# An antibody Fv against a Hint domain protein

A lone tryptophan, on a loop just beyond a helix, marked the binding site on this Hedgehog/Intein (Hint) domain-containing protein from Alphaproteobacteria. Beside it lay a helical surface rich in leucine, alanine and glycine. Every structure and binding outcome here was predicted by computer, and none was measured.

Target sequence: MINSKTAIELQGIAALGGSLEVDGSRYTALELQGIAALLWPNAYLKVHNSASKTAMEMQDIASIKPGQVVFA

Starting Fv: VH: EVQLVESGGGLVQPGGSLRLSCAASGFTFSSYVMNWVRQAPGKGLEWVGQITSKSLGSTTHYAESVKGRFTISRDDSKNSLYLQMNSLKTEDTAVYYCARVDLSDQGIDYWGQGTTVTVSS VL: DIVMTQTPLSLSVTPGQPASISCKSSQSLEVGDERGFLNWVLQKPGQSPQRLIYEASNRDSGVPDRFSGSGSGTDFTLKISRVEAEDVGVYYCMQSMGPRTFGQGTKLEIK

Here is the predicted structure of the unmutated complex.
């Protein structure tokens, strides 16, 4: 689980085809949406500590790349 | 100074195989994501595929038009990028460019001079 | 795939006059307020491509300031404030948000 990167750095990893596991409590819902938007096919974003997000926020993040976001 | 020098192009018959090489210098090759981009005669640029850096797992991605026929590899100890092309078609005729991806902006910041592949009977 | 559409495909410009090239993407290339995943590339006659603009508006090293990029979302523009003879070539937009795709190219000629 990556804990030391900025949202912009994580976006760069996703934009290069990387998959990510992040601490959801360290990023805003908008930042997580931005990362999810950059996922290549078959890459994933796993968001840990998802209790830090509301149900609406989780729906917004998950809808960006259906089937590629996992909440834990 | 960053340099990317492609080699291995030539004339090959349909169904044949060819292996392209790209020699890199002037930067820490193992830290960079590398692309192959091609240009058919008189046509625009077409992305062929990508191999990520060692730290990102050296994973590969391909354009649908070449998937299953082309394989991208790298040898970080030789600062070299490769494109193995199998089951070549006349549509694969192009200049093939080695391209470096900037990790901070994810764009292609350096291009080689290209090597020409001609697939013809 | 993200489809990139350039207009015009050909442009003939009197030296010293401005030029403008449009690039539209099939989906947003913008993430947050700060990042556009849009690049401009020039291929001069007989040469390899070279980067002009990255992140929609940033000039690459050594690119003259008469070149400027702008736009956001799905609509992007490259402007040349005063076209010079050395600007002849084919201009491509490219998205760097995923597996790279290019516009069809815009050929710039001097008339």
């Amino acid at each position: 689980m990556i804990n030391s990167k900025t949202a912009i750095e994580l976006q760069g990893i996703a934009a290069l085809g990387g998959s990510l596991e992040v601490d959801g409590s360290r990023y805003t819902a908008l930042e997580l949406q931005g990362i999810a938007a950059l996922l290549w096919p078959n890459a994933y974003l796993k968001v840990h500590n998802s209790a830090s997000k509301t149900a609406m926020e989780m729906q917004d993040i998950a809808s960006i790349k259906p089937g590629q976001v996992v909440f834990a | 100074e960053v340099q990317l020098v492609e080699s291995g192009g030539g004339l090959v018959q349909p169904g044949g195989s060819l292996r392209l090489s790209c020699a890199a210098s002037g930067f820490t090759f193992s830290s960079y994501v590398m692309n192959w981009v091609r240009q058919a005669p008189g046509k625009g640029l077409e992305w062929v595929g990508q191999i990520t850096s060692k730290s990102l797992g050296s994973t590969t991605h391909y354009a649908e038009s070449v998937k299953g026929r082309f394989t991208i590899s790298r040898d970080d100890s030789k600062n070299s990028l490769y494109l193995q092309m199998n089951s070549l078609k006349t549509e694969d005729t192009a200049v093939y460019y080695c391209a470096r991806v900037d990790l901070s902006d994810q764009g292609i910041d350096y291009w080689g001079q290209g090597t020409t592949v001609t697939v013809s009977s | 795939d993200i489809v990139m559409t350039q207009t015009p495909l050909s442009l003939s410009v009197t030296p010293g006059q401005p030029a403008s090239i449009s690039c539209k993407s099939s989906q947003s290339l913008e993430v947050g307020d700060e990042r556009g995943f849009l690049n401009w590339v020039l291929q001069k006659p007989g040469q390899s491509p070279q980067r002009l603009i990255y992140e929609a508006s940033n000039r690459d090293s050594g690119v003259p300031d008469r070149f400027s990029g702008s736009g956001s979302g799905t609509d992007f523009t490259l402007k040349i404030s005063r076209v010079e003879a050395e600007d002849v070539g084919v201009y491509y937009c490219m998205q760097s948000m995923g597996p790279r795709t290019f516009g069809q190219g815009t050929k710039l000629e001097i008339k």

Numbering runs sequentially along each chain. Antibody residues are labelled heavy or light, and all others belong to the target.

At the start, heavy Trp47, heavy His61 and light Pro99 surrounded Trp40. Heavy Gln50 also met that ring and hydrogen-bonded to the backbone of Leu16. Heavy Val33, heavy Val101 and heavy Gln106 gathered around Leu16, while light Val31, light Phe37 and light Met97 covered Leu38.

## The loops around Leu16

Round 1 changed heavy Val101 to Trp, light Arg35 to His and light Ser96 to Met. The valine had rested on Leu16, the arginine had grazed Ile8, Gln11 and Gly12, and the serine had just reached Ala15. Predicted binding was far weaker than for the starting design. No reliable pose emerged, so crowding by the larger side chains remained a guess.

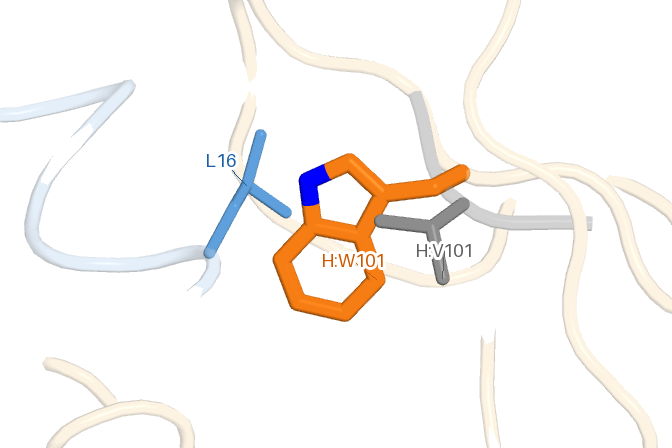
Heavy Val101 to Trp beside Leu16, with the old side chain gray, the new one orange and target residues blue. Only one of the repeated predictions is pictured each time, with dashes for its possible hydrogen bonds; the text follows the consensus of the predictions, so the two can differ.

Round 2 took heavy Val33 to Tyr, heavy Leu56 to Tyr and light Pro99 to Leu. The valine had contacted Leu16, the leucine had brushed Ile13 and Leu16, and the proline had lain against Trp40. This gave much weaker predicted binding, and the starting design stayed. The complex could not be placed with confidence; perhaps two new rings were too much near Leu16.

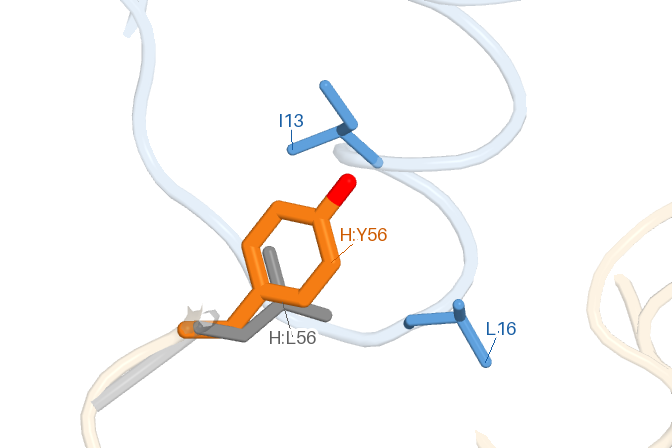
Heavy Leu56 to Tyr near Ile13 and Leu16, overlaid on the earlier design's pose.

Round 3 paired heavy Val33 to Ala, against Leu16, with heavy Gln106 to Tyr, where CDR-H3 crossed Gly12, Ala15 and Leu16. Predicted binding strengthened, making this the current lead. Both positions kept their partners. Heavy His61 gained Gly17 and light Pro99 gained Pro41, while light Val31 lost Gln11. Glycine and alanine leave a helix face flat, which may have suited a ring, although either replacement could have been responsible.

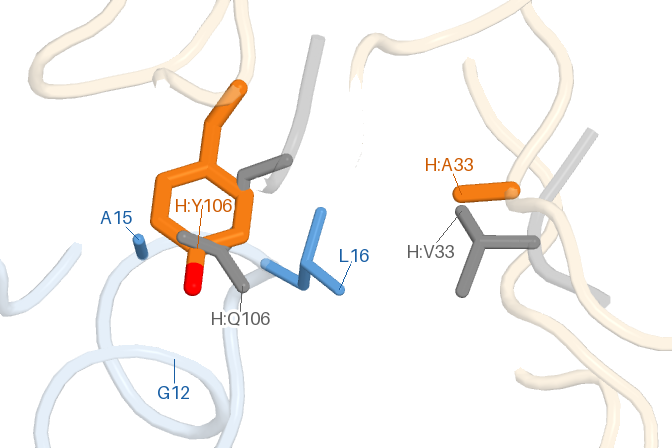
Heavy Gln106 to Tyr and heavy Val33 to Ala, with Gly12, Ala15 and Leu16.

Round 4 combined heavy Leu56 to Met, heavy Tyr106 to Gln and light Glu30 to Thr. The leucine had only skimmed Ile13 and Leu16, the tyrosine had covered Gly12, Ala15 and Leu16, and the glutamate had no lasting contact. The variant was predicted to bind more strongly and became the current lead. Heavy Met56 settled onto Ile13 and Leu16, the glutamine kept the tyrosine's partners, and the threonine stayed clear. Methionine's longer, flexible chain plausibly reached a hydrophobic patch that branched leucine met less easily.

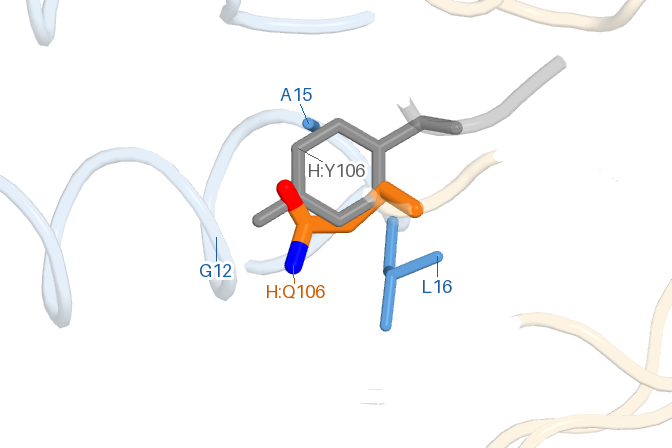
Heavy Tyr106 to Gln over Gly12, Ala15 and Leu16.

Round 5 changed heavy Ala33 to Val, heavy Met56 to Leu and heavy Gln106 to Tyr. All had touched Leu16, the methionine also meeting Ile13 and the glutamine Gly12 and Ala15. Binding came out weaker in the prediction, and the current lead held. Valine and tyrosine preserved their positions' contacts, but leucine lost Ile13, a possible source of the decline.

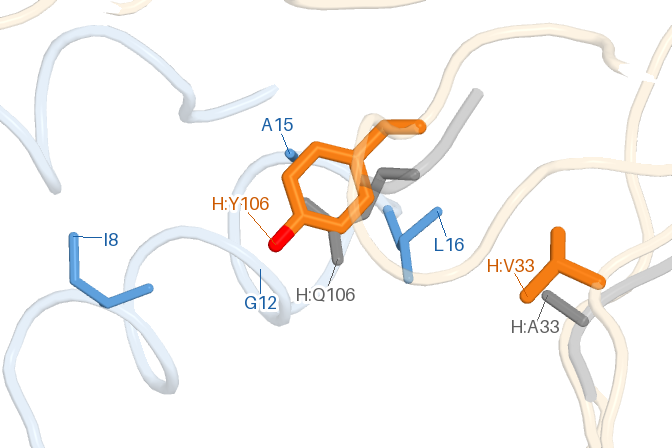
Heavy Gln106 to Tyr and heavy Ala33 to Val, with Ile8, Gly12, Ala15 and Leu16.

## The Ile13 helix and the edges of the site

Round 6 tried heavy Met56 to Leu with light Asp33 to Phe and light Leu38 to Phe. Only the methionine had steadily engaged the target, at Ile13 and Leu16. Predicted binding weakened sharply, and nothing was kept. Heavy Leu56 held only Ile13, light Phe33 grazed Leu30, and light Phe38 found no partner. Heavy Ala33 also left Leu16, and light Arg35 lost a hydrogen bond to Gln11, suggesting a disturbance across both chains.

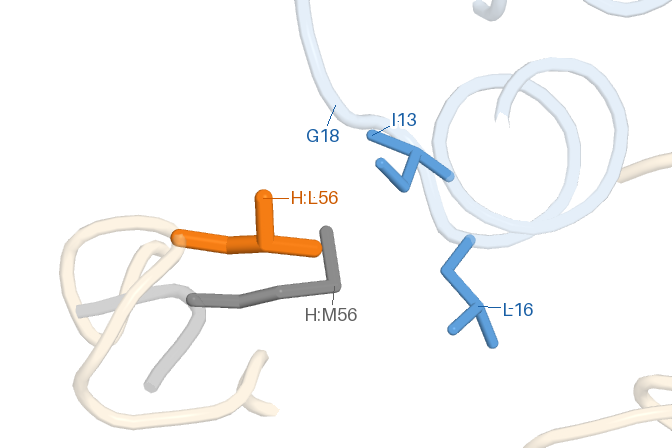
Heavy Met56 to Leu beside Ile13, Leu16 and Gly18.

Round 7 brought heavy Ser53 to Asn, heavy Leu103 to Asp and heavy Gln106 to Tyr. The first two had no persistent contact, while the glutamine had lain on Gly12, Ala15 and Leu16. Stronger predicted binding made this the current lead. The tyrosine covered the same patch, the asparagine brushed Leu16, and the aspartate stayed off the target. Heavy Ala33 eased away from Leu16, and light Met97 from Leu38. The ring may have helped, but it had also appeared in round 5, and the contacts did not clearly explain the gain.

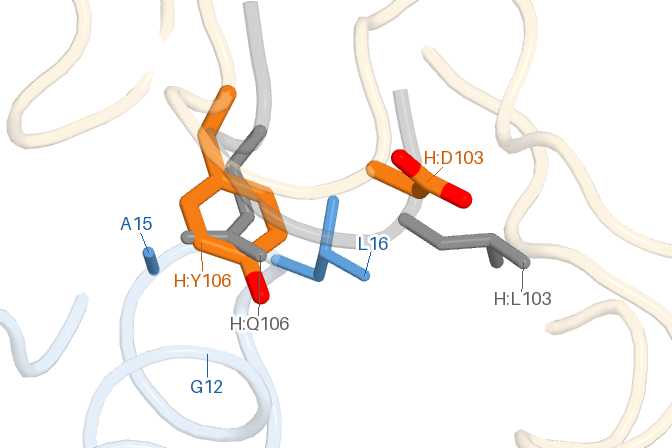
Heavy Gln106 to Tyr and heavy Leu103 to Asp, with Gly12, Ala15 and Leu16.

Round 8 changed heavy Ala33 to Trp, heavy Asn53 to Asp and light Arg35 to Gly. Both heavy residues had lightly touched Leu16, and the arginine had hydrogen-bonded to Gln11. The prediction was for far weaker binding, so the current lead stood. There was no dependable pose to inspect, but glycine could not supply the arginine's side-chain bond, and bulk or charge near Leu16 may have added to the cost.

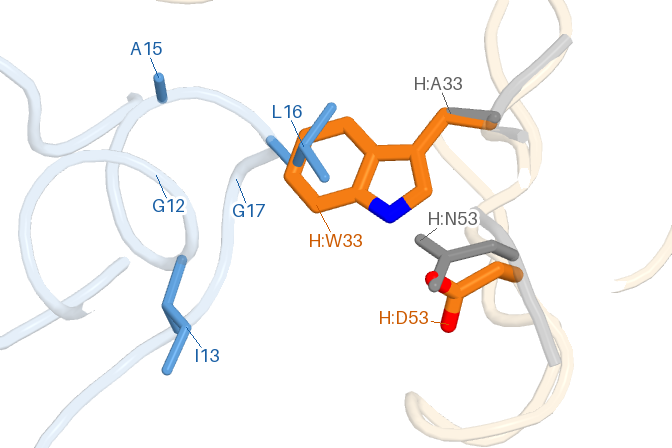
Heavy Ala33 to Trp and heavy Asn53 to Asp, overlaid on the earlier pose with Gly12, Ile13, Ala15, Leu16 and Gly17.

## The Leu38 helix and the Trp40 loop

Round 9 took heavy Met56 to Leu, heavy Tyr106 to Gln and light Val31 to Glu. The heavy pair had flanked Leu16, and the valine had sat on Gly34 and Leu38. Predicted binding fell steeply, and the variant was dropped. Its pose was uncertain. Both heavy residues had been tolerated in the starting design, so suspicion fell on placing a carboxylate against a nonpolar patch.

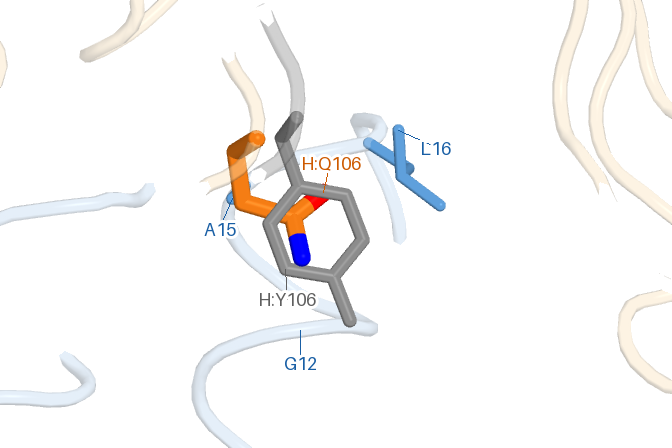
Heavy Tyr106 to Gln beside Gly12, Ala15 and Leu16.

Round 10 combined heavy Gln50 to Ala, light Val31 to Tyr and light Gly98 to Met. The glutamine had bridged the Leu16 backbone and Trp40, the valine had covered Gly34 and Leu38, and the glycine had skimmed Trp40. Modelled binding was much weaker, leaving the current lead in place. In a shifted pose, alanine and methionine met Trp40 and tyrosine met Gly34 and Ala37. The backbone hydrogen bond vanished, and heavy Trp47 lost Trp40. New contacts, such as heavy Thr52 on Trp40, apparently could not compensate.

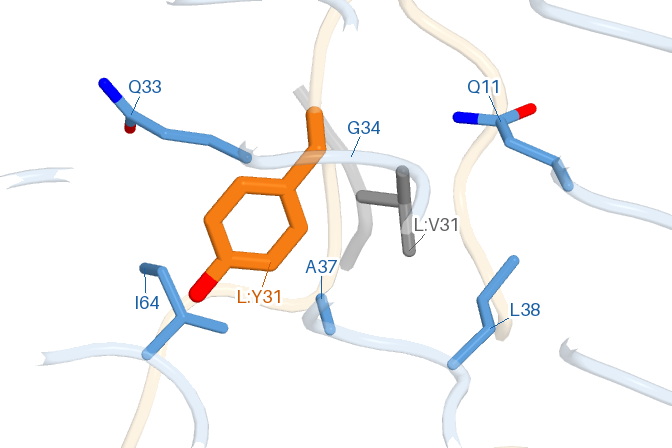
Light Val31 to Tyr among Gln11, Gln33, Gly34, Ala37, Leu38 and Ile64.

Round 11 changed light Phe37 to Trp, light Pro99 to Met and light Arg100 to Val. The phenylalanine had pressed on Leu38 and the proline on Trp40 and Pro41, while the arginine had grazed Ala15 and Trp40. The set was discarded with far weaker predicted binding. No trustworthy pose remained, though removing proline's rigid ring may have loosened CDR-L3.

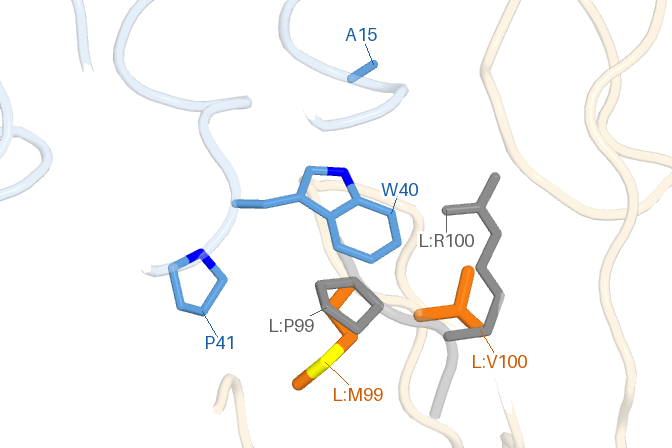
Light Pro99 to Met and light Arg100 to Val, with Ala15, Trp40 and Pro41.

Round 12 paired heavy Tyr106 to Phe with light Pro99 to Ala. The tyrosine had spanned Gly12, Ala15 and Leu16, and the proline Trp40 and Pro41. Predicted binding weakened greatly, and neither was retained. Phenylalanine kept the same partners, but alanine reached only Trp40. Heavy His61 lost Gly17, while heavy Ala33 regained Leu16. A poorer fit around the target loop seemed likely, although the missing hydroxyl could also have mattered.

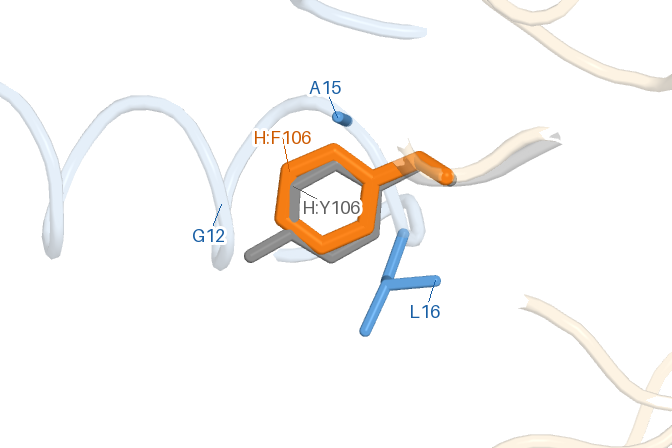
Heavy Tyr106 to Phe over Gly12, Ala15 and Leu16.

## CDR-H2 and CDR-L3

Round 13 changed heavy Thr52 to Leu and heavy Met56 to Leu. The threonine had just reached Leu16, whereas the methionine had rested on Ile13 and Leu16. The current lead stayed, as predicted binding was far weaker. Heavy Leu52 now lay against Leu16 and light Met97 recovered Leu38, but heavy Leu56 made only glancing contact. One leucine may have kept the other from seating.

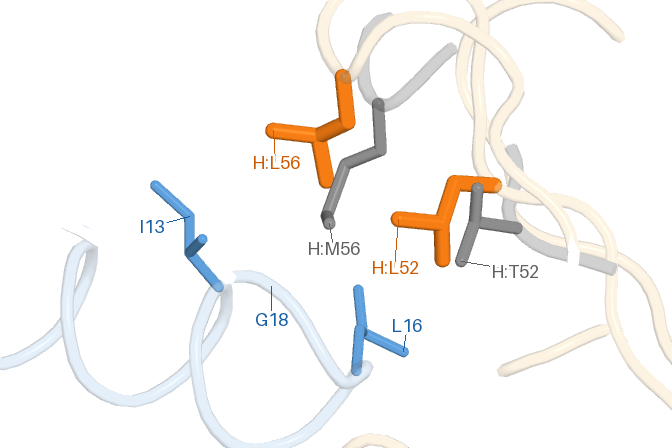
Heavy Met56 to Leu and heavy Thr52 to Leu, with Ile13, Leu16 and Gly18.

Round 14 joined heavy Met56 to Leu with heavy Ile108 to Phe and light Ser96 to Tyr. Only the methionine had regular partners, Ile13 and Leu16. Weaker binding was predicted, and the variant was set aside. Leucine kept both partners and neither ring engaged the target, while heavy Ala33 regained Leu16 and light Met97 regained Leu38. These contacts did not account for the loss.

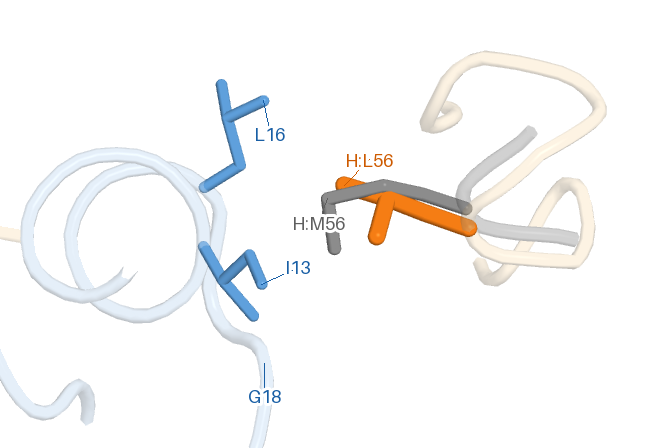
Heavy Met56 to Leu near Ile13, Leu16 and Gly18.

Round 15 took heavy Gln50 to Trp, light Met97 to Leu and light Pro99 to Trp. The glutamine had held the Leu16 backbone and Trp40, the methionine Ala37, and the proline Trp40 and Pro41. Predicted binding was much weaker, and the current lead remained. No credible pose was found. Two added indoles probably overfilled the space around Trp40, besides removing the glutamine's hydrogen bond.

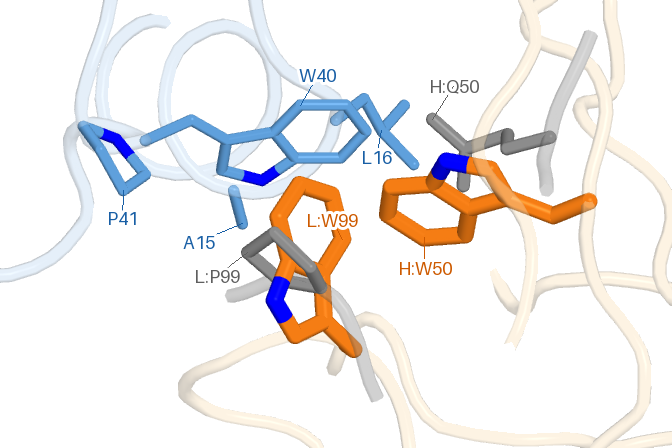
Heavy Gln50 to Trp and light Pro99 to Trp, with Ala15, Leu16, Trp40 and Pro41.

## The whole interface

The round 7 design ranked best, with far stronger predicted binding than the start. It carried heavy Ala33, heavy Asn53, heavy Met56, heavy Asp103, heavy Tyr106 and light Thr30.

Final Fv: VH: EVQLVESGGGLVQPGGSLRLSCAASGFTFSSYAMNWVRQAPGKGLEWVGQITNKSMGSTTHYAESVKGRFTISRDDSKNSLYLQMNSLKTEDTAVYYCARVDDSDYGIDYWGQGTTVTVSS VL: DIVMTQTPLSLSVTPGQPASISCKSSQSLTVGDERGFLNWVLQKPGQSPQRLIYEASNRDSGVPDRFSGSGSGTDFTLKISRVEAEDVGVYYCMQSMGPRTFGQGTKLEIK

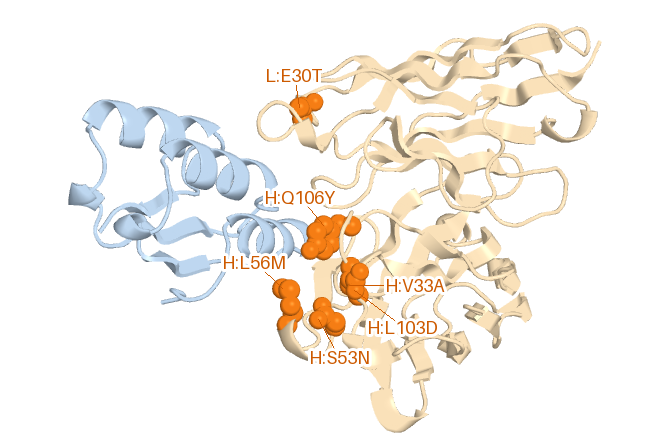
The final complex, with the target pale blue, the binder pale orange and side chains differing from the start as orange spheres.

Along the Leu16 helix, the predictions favored flexible methionine at heavy 56, tyrosine at heavy 106 over Gly12 and Ala15, and a small residue at heavy 33. Around Trp40 they favored retaining heavy Trp47, heavy His61 and rigid light Pro99. The Leu38 helix suited nonpolar side chains at light 31, 37 and 97. Hydrogen bonds from heavy Gln50 to the Leu16 backbone and from light Arg35 to Gln11 completed this largely hydrophobic interface.

Because replacements always came in groups, each preference remained an inference. The predictions favored avoiding large rings at heavy 33, 50 and 101, charge or bulk at light 31, a return to leucine at heavy 56, and loss of the proline at light 99.